Client: The target is tritrans,polycis-undecaprenyl-diphosphate synthase (geranylgeranyl-diphosphate specific) from a Candidatus Aenigmatarchaeota archaeon.

Target sequence: MRTKKSVPKHVAVILDGNRRWATNRKMKPWEGHRVGADRFDDFVGWCKDAGIKQISAYVLSSENLKRSRTEIRELMRIFMDKLVEWDKSEKLKKYQIRLNFLGNLVGFPSDAVKMMAKLMKKTAKFGKMIVNILVGYSGKYELINAFNSIMKSMSGGIKITESAINRSLLVKTPVDLVIRTGGHSRLSNFLLWQSAYAEMYTTNVLWPDFTKREFNKSISFFSNTQRNFGV

Starting minibinder: SFFGFDLSPEVREAFEKALEEAKKQGNPLLIFIVMLVAIMAEIDEEYRGYGEFIVKNLGNEDKLLDAAEKASKKLNKLQ

Predicted structure:
Amino acid sequence: MRTKKSVPKHVAVILDGNRRWATNRKMKPWEGHRVGADRFDDFVGWCKDAGIKQISAYVLSSENLKRSRTEIRELMRIFMDKLVEWDKSEKLKKYQIRLNFLGNLVGFPSDAVKMMAKLMKKTAKFGKMIVNILVGYSGKYELINAFNSIMKSMSGGIKITESAINRSLLVKTPVDLVIRTGGHSRLSNFLLWQSAYAEMYTTNVLWPDFTKREFNKSISFFSNTQRNFGV
Amino acid sequence: SFFGFDLSPEVREAFEKALEEAKKQGNPLLIFIVMLVAIMAEIDEEYRGYGEFIVKNLGNEDKLLDAAEKASKKLNKLQ
């Protein structure tokens, strides 16, 4: 019998290592993203079963979108294939998962933009878990835009509160745990403000190889750190 | 490290120290200022000493806000 562990309410995940996973296997670089997309479905299921309420996933950064035209085209095809799969699946409704697609969508194929809008509208009322898919996202530009918006709205006698900052952001809730795969231990321009107090779990495992065992290690890491606050 | 920006180890350490001090005070304005100025330090040499500047001036919000506002205006022009 095992005692119940404290779980994070909001988990951010940096899905690093898809490209390396593929190239280590002499595959096309983008094919790792297809395997990684299926792994993300597993991850969502593990978070749901653990009672996690919100996931934010760094799927397509602004830097990812600067790759070759061939690689970008293939990444968009893989992304669209996953959107179509989610639209056909009954799991979003069954599990009450609300999908948000957040970031700069300028230059995305119009069919992908329409499918993202469809999925957001279809799932808007679902309340068990929120899944934020960050696409075309830059934490630096999010902070710059938030500061400018706050300053423009507040003339003289600035009263910048945490709540006002949170409301000006795409992801409005603090992150409790950041999981990063692929052997790096930094945020790489992801959710900078929201992660200010987050625990950082890093692993050398590449994202396509991230198993339930590794997930459980990340939750145990979080739970152990939280014991130091008197629970 | 939190600031995985393209900064030298010394500059990055100073901003991480400033962030830790801001979090210790529990002041969200200071935390936000540290993050904004760290973004500026990645692209402009004039801001690379500002991690230490922030720590030295933690008691002077007007001075820190003025620095953040100048950084924000400069960053906007680069967009």

Consultant: Every structure and binding effect here is a computed prediction, not a measurement.

Client: Is the binder variant with p.Ile31Met and p.Phe32Leu predicted to strengthen or weaken binding?

Consultant: Predicted to strengthen it, so both mutations carry forward. They sit in helix 2, where Met31 keeps isoleucine's contacts with the target's Trp193 and Tyr197. The smaller Leu32 still meets target Phe147, Ile165 and Trp193 but gives up Leu143 and Ala146. Binder Phe2 and Met35 also lose contacts, so the gain may reflect a more comfortable fit, though neither mutation can be credited alone.

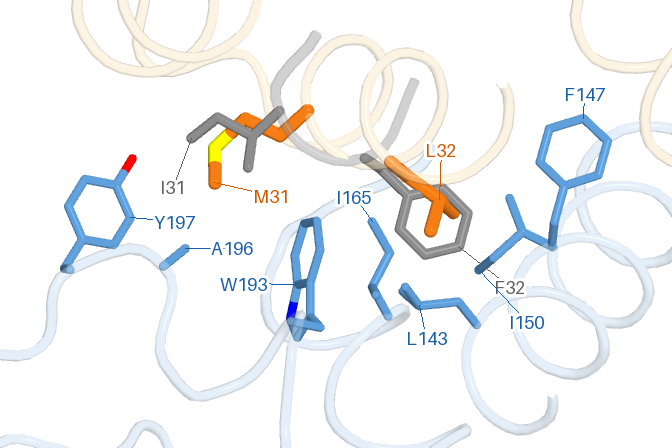
p.Ile31Met and p.Phe32Leu near target Phe147, Ile165, Trp193 and Tyr197, with old side chains gray, new ones orange and target residues blue. In every panel, a dashed line is a polar contact in that particular model; the text counts only contacts that most of the models share.

Client: Would p.Leu65His with p.Gln79Met be considered affinity-maturing?

Consultant: No, predicted affinity erodes relative to the best design so far. In helix 4, Leu65 touches the target's Met151 and Met154, while histidine retains only Met154. At the binder's tail, Met79 adds target Ile144 to the existing Tyr141 contact. Binder Leu29 also leaves target Ile160. A polar ring among methionines could be the larger cost.

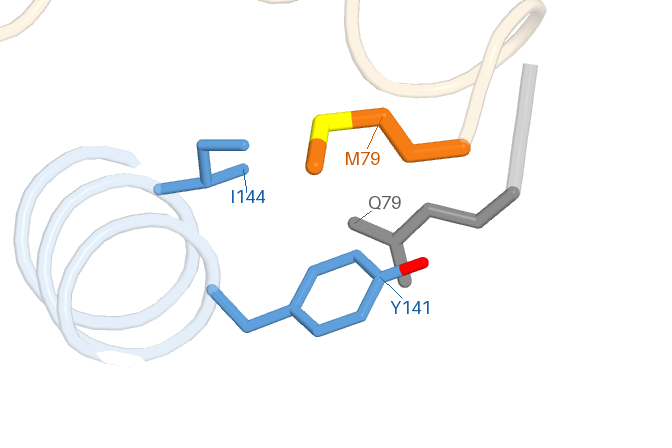
p.Gln79Met beside target Tyr141 and Ile144.

Client: Tell me whether p.Leu36Tyr gains or loses affinity.

Consultant: It loses a great deal of predicted affinity. Leu36, in helix 2, lies against the target's Ile144 and Phe147, whereas tyrosine reaches only Phe147. This hydrophobic spot probably suits a compact aliphatic side chain better than a long, rigid ring tipped with a hydroxyl.

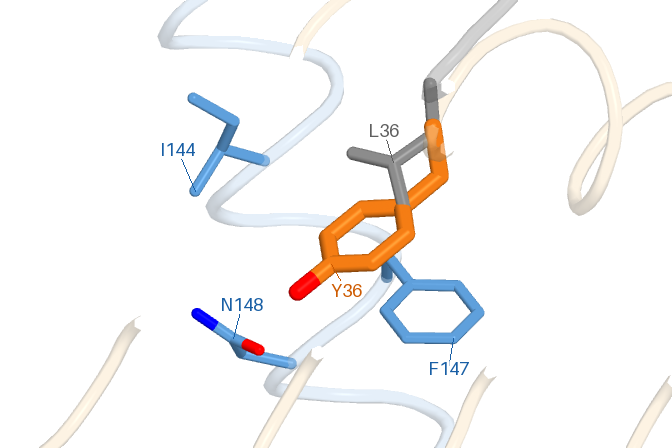
p.Leu36Tyr with target Ile144, Phe147 and Asn148.

Client: Is p.Pro28Gln plus p.Glu42Arg an upgrade?

Consultant: No, a large predicted downgrade, and the binder cannot be placed reliably. Before the change, Pro28 rests against the target's Thr161 and Glu162, and Glu42, further along helix 2, forms a salt bridge with target Lys140. Arginine would bring like charges together there, a plausible liability, but losing the proline may matter too.

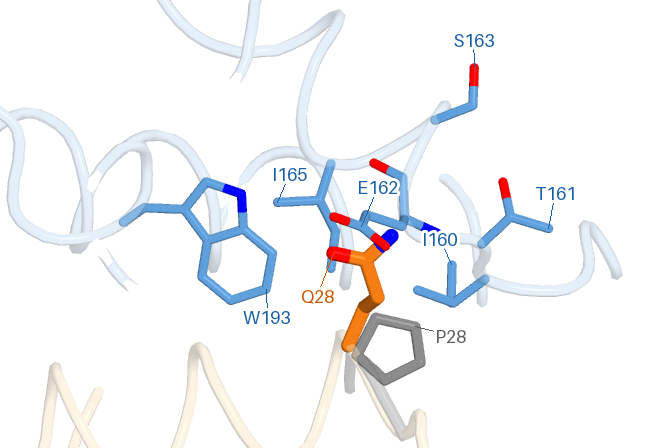
p.Pro28Gln, overlaid on the earlier design's pose, near target Thr161, Glu162 and Trp193.

Client: Suppose I introduce p.Phe3Trp and p.Pro28Ile. What happens to binding?

Consultant: Predicted binding decreases. Phe3, in the binder's opening loop, only grazes the target's Leu187 and Leu192, and tryptophan grazes just Leu187. Ile28 keeps target Glu162 and trades Thr161 for Ile165 and Trp193. Those hydrophobic contacts look useful, so they don't explain the decline. Proline's rigid backbone may suit the beginning of helix 2.

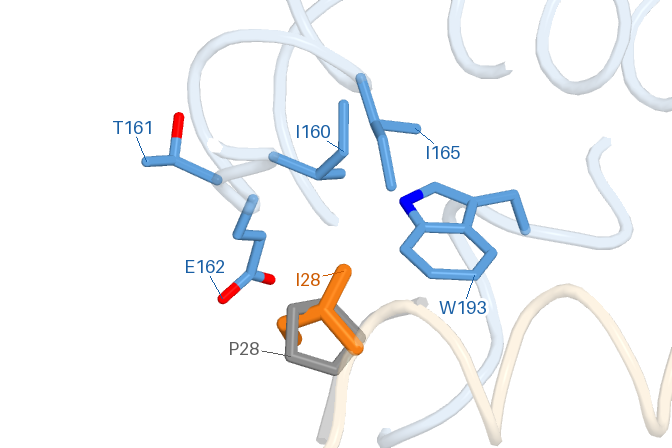
p.Pro28Ile among target Thr161, Glu162, Ile165 and Trp193.

Client: Should p.Gly4Phe with p.Met35Arg strengthen or weaken binding?

Consultant: They are predicted to weaken it greatly. Loop residue 4 goes from brushing the target's Arg186 to meeting its Met200. In helix 2, Met35 contacts target Leu143, Leu192 and Trp193, but arginine keeps only Trp193. Binder Lys23 also loses its hydrogen bond to the target's Ala196 backbone, and Met31 leaves target Tyr197. A charge in this hydrophobic patch is a likely culprit, although replacing the flexible glycine could contribute.

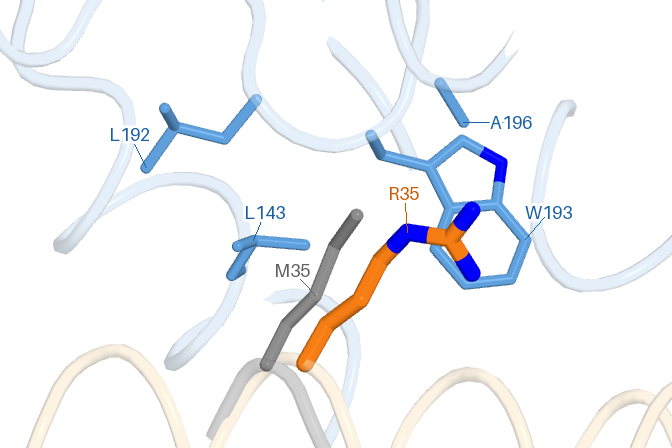
p.Met35Arg with target Leu143, Leu192, Trp193 and Ala196.

Client: Would p.Glu42Tyr together with p.Leu75Tyr mature affinity?

Consultant: No, predicted affinity erodes sharply, leaving no trustworthy bound arrangement. Tyrosine at 42 removes the negative charge that pairs with the target's Lys140. Leu75, in helix 4, normally lies against target Ile144, where a bulky ring might not fit. Either change could be responsible.

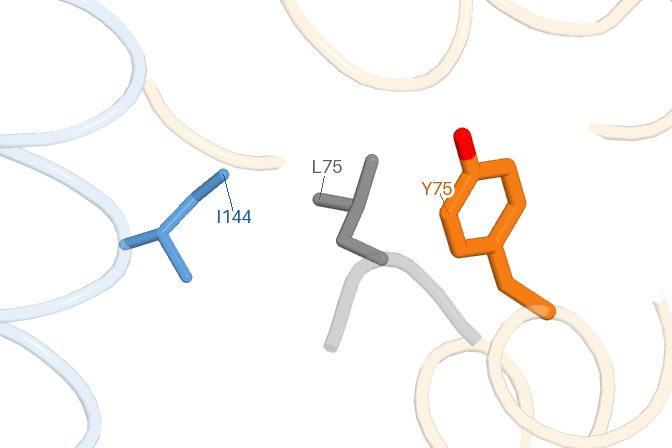
p.Leu75Tyr, overlaid on the earlier design's pose, beside target Ile144.

Client: Does the variant with p.Leu29Ile and p.Ile39Val gain or lose affinity?

Consultant: It loses predicted affinity. Both sites are in helix 2. Ile29 preserves leucine's contacts with the target's Met154 and Ile160, while the shorter Val39 keeps target Lys140 but no longer reaches Leu143. Binder Met35 gains target Ala196, but binder Phe5, Leu65 and Glu69 each shed a contact. Even conservative swaps seem able to shift the wider fit.

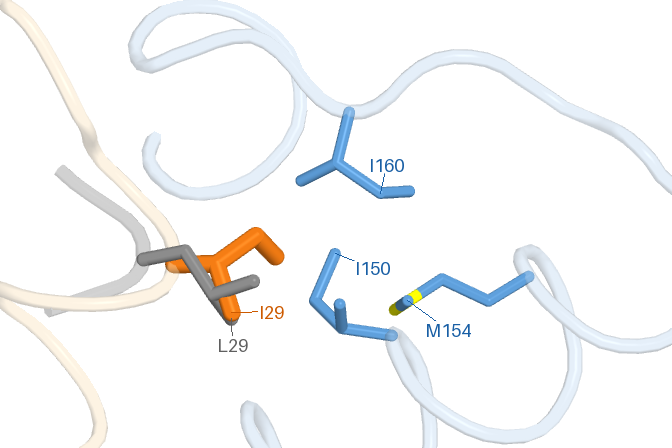
p.Leu29Ile near target Ile150, Met154 and Ile160.

Client: Is p.Leu32Trp with p.Leu75Met an upgrade?

Consultant: No, a steep downgrade in the predictions, with the binder's placement left uncertain. Leu32 nestles among the target's Phe147, Ile165 and Trp193, and tryptophan may simply be too big there. Methionine looks like a milder change beside target Ile144, but its share of the loss is unknown.

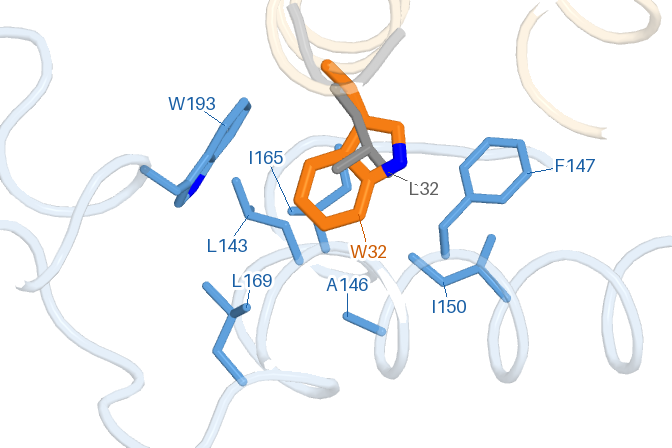
p.Leu32Trp among target Leu143, Phe147, Ile165 and Trp193.

Client: What happens to binding if I introduce p.Met35Tyr?

Consultant: Predicted binding increases, making this the best design so far. Tyrosine keeps methionine's contacts with the target's Leu143, Leu192 and Trp193 and adds a hydrogen bond to the Leu192 backbone. Binder Ile39 gains target Ile144, while Leu29 loses target Ile160. The ring probably supplies the hydrophobic surface that arginine matches poorly, and its hydroxyl finds a polar partner.

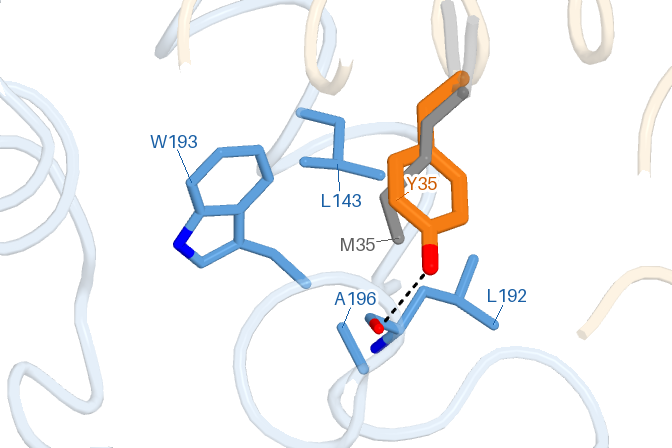
p.Met35Tyr with target Leu143, Leu192, Trp193 and Ala196.

Client: Is p.Leu32Ala predicted to strengthen or weaken binding?

Consultant: Predicted to weaken it severely. Leu32 now contacts the target's Phe147, Ile150, Ile165 and Trp193. Alanine loses Ile165 and only skims the rest. Binder Tyr35 picks up target Ala196, but Pro28 and Ile39 lose target Trp193 and Ile144, respectively. A lone methyl group probably leaves this hydrophobic pocket underfilled.

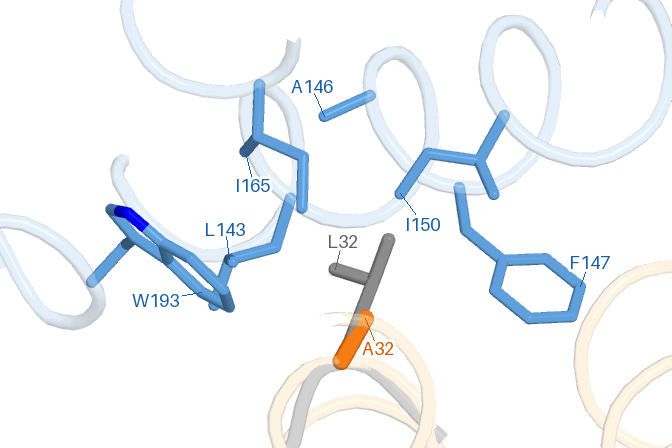
p.Leu32Ala facing target Phe147, Ile150, Ile165 and Trp193.

Client: Would p.Pro28Lys plus p.Leu32Arg count as affinity-maturing?

Consultant: No, predicted affinity collapses, and no dependable binding position emerges. Pro28 currently touches the target's Thr161, Glu162 and Trp193. Lysine might in principle pair with that glutamate, but the candidate also puts arginine where Leu32 fills a hydrophobic pocket. Burying that charge is probably costly, though the mutations' effects cannot be separated.

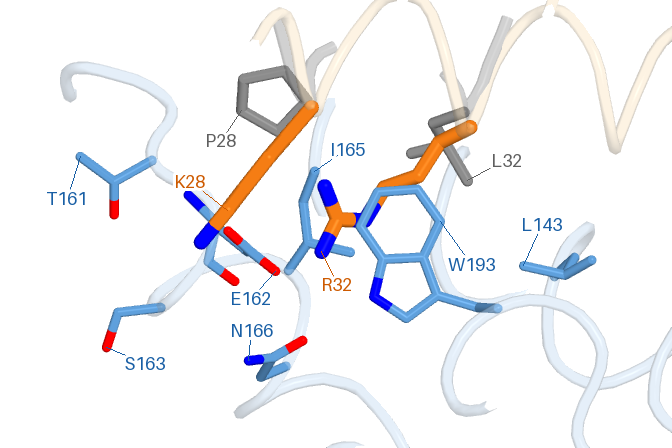
p.Pro28Lys and p.Leu32Arg, overlaid on the earlier design's pose, near target Thr161, Glu162, Ile165 and Trp193.

Client: Tell me whether p.Ser72Thr gains or loses affinity.

Consultant: It loses affinity in the prediction. Ser72, in helix 4, touches the target's Phe147 and hydrogen-bonds to its Asn148. Threonine keeps the contact but not the bond, and binder Leu32 loses target Ile150. The extra methyl may keep the hydroxyl from lining up with the asparagine.

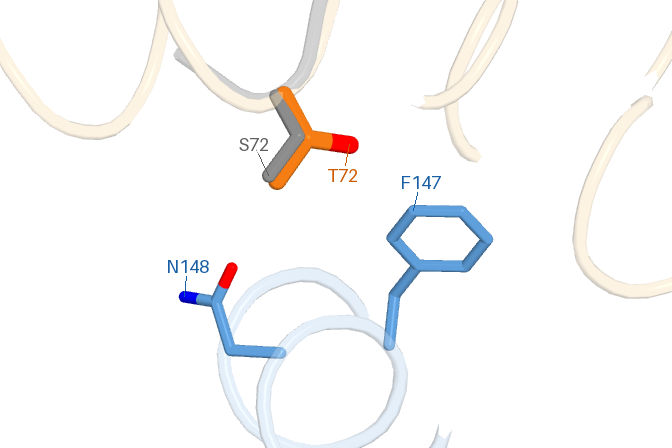
p.Ser72Thr beside target Phe147 and Asn148.

Client: Is p.Met31Ile an upgrade?

Consultant: No, it is a predicted downgrade. This restores the starting residue, and both side chains touch the target's Trp193 and Tyr197, although binder Leu32 loses target Ile150. Flexible methionine may settle against those rings better than branched isoleucine. The single change supports Met31 in the current design, but doesn't tell us whether Leu32 improves on the original phenylalanine.

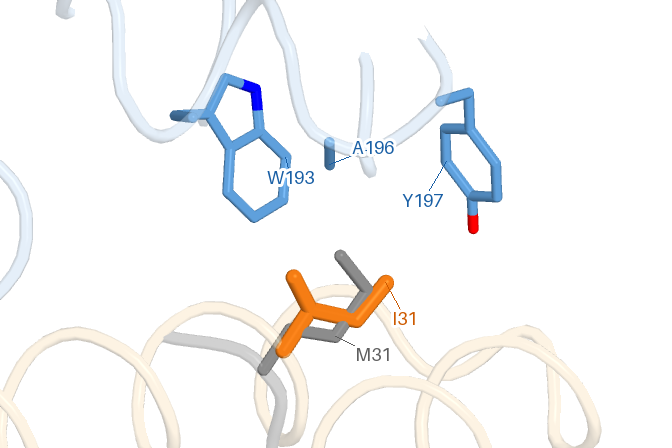
p.Met31Ile near target Trp193, Ala196 and Tyr197.

Client: Say I introduce p.Lys23Glu and p.Leu75Met. What happens to binding?

Consultant: Predicted binding drops steeply, and where the binder sits becomes unclear. Lys23, in helix 1, lies along the target's Tyr197 and hydrogen-bonds to its Ala196 backbone. Glutamate cannot donate a hydrogen bond as lysine does. However, both candidates that put methionine opposite target Ile144 fare badly, so position 75 may share the blame.

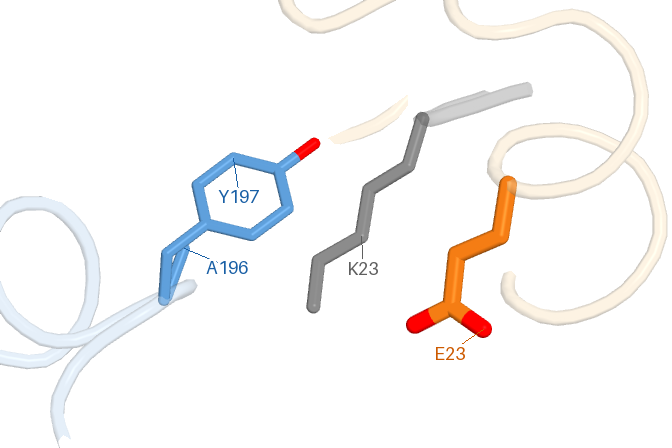
p.Lys23Glu with target Ala196 and Tyr197.

Client: Do p.Leu58Pro and p.Glu69Lys strengthen or weaken binding?

Consultant: They are predicted to strengthen it, and both are kept. Loop residue 58 makes no consistent target contact as leucine or proline. In helix 4, Lys69 touches the target's Phe147 and Met151, just as glutamate does. Binder Phe3 gains target Arg186, while Pro28 loses target Trp193. These contacts don't clearly explain the gain, which might come from a stiffer loop or the reversed charge.

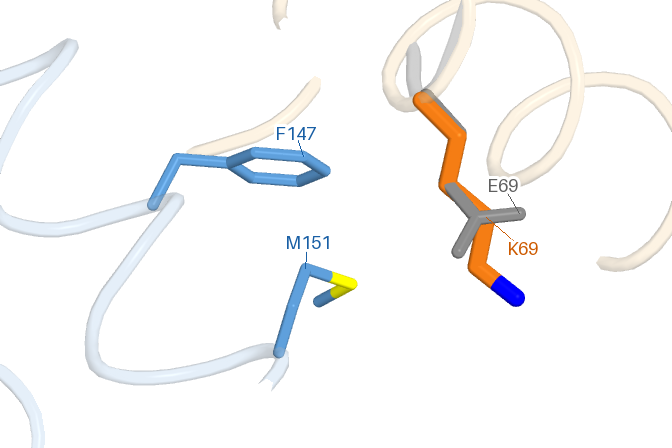
p.Glu69Lys beside target Phe147 and Met151.

Client: Which design is best overall?

Consultant: That last candidate, which carries p.Ile31Met, p.Phe32Leu, p.Met35Tyr, p.Leu58Pro and p.Glu69Lys. It is predicted to bind far better than the starting design, and its interface is modelled with confidence.

Final sequence: SFFGFDLSPEVREAFEKALEEAKKQGNPLLMLIVYLVAIMAEIDEEYRGYGEFIVKNPGNEDKLLDAAKKASKKLNKLQ

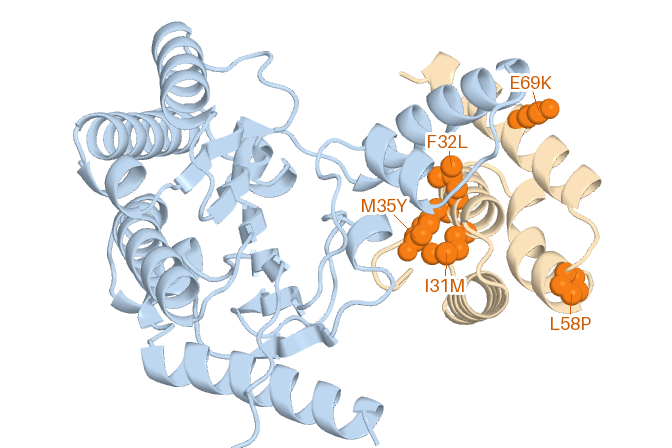
The final complex, with the target pale blue, the binder pale orange and side chains that differ from the start shown as orange spheres.

Client: What does this target want from a binder?

Consultant: The predictions favor a closely fitted hydrophobic face on helix 2. That means flexible Met31 against the target's Trp193 and Tyr197, a leucine-sized side chain at 32 among target Phe147, Ile150, Ile165 and Trp193, and Leu36 against target Ile144 and Phe147. At 35 they favor tyrosine, which combines hydrophobic contact with a hydrogen bond to the target's Leu192 backbone. On helix 4, small Ser72 preserves a hydrogen bond to target Asn148.

Paired mutations give less certain support for keeping Pro28, aliphatic Ile39, Leu65 and Leu75, a donor at 23 for the target's Ala196 backbone, and an acid at 42 for its Lys140. Pro58 and Lys69 are favored as a pair. The predictions argue against shrinking 32 to alanine, putting tyrosine at 36, or using branched isoleucine at 31 or threonine at 72. More tentatively, they discourage tryptophan at 32 and buried charge at 32 or 35.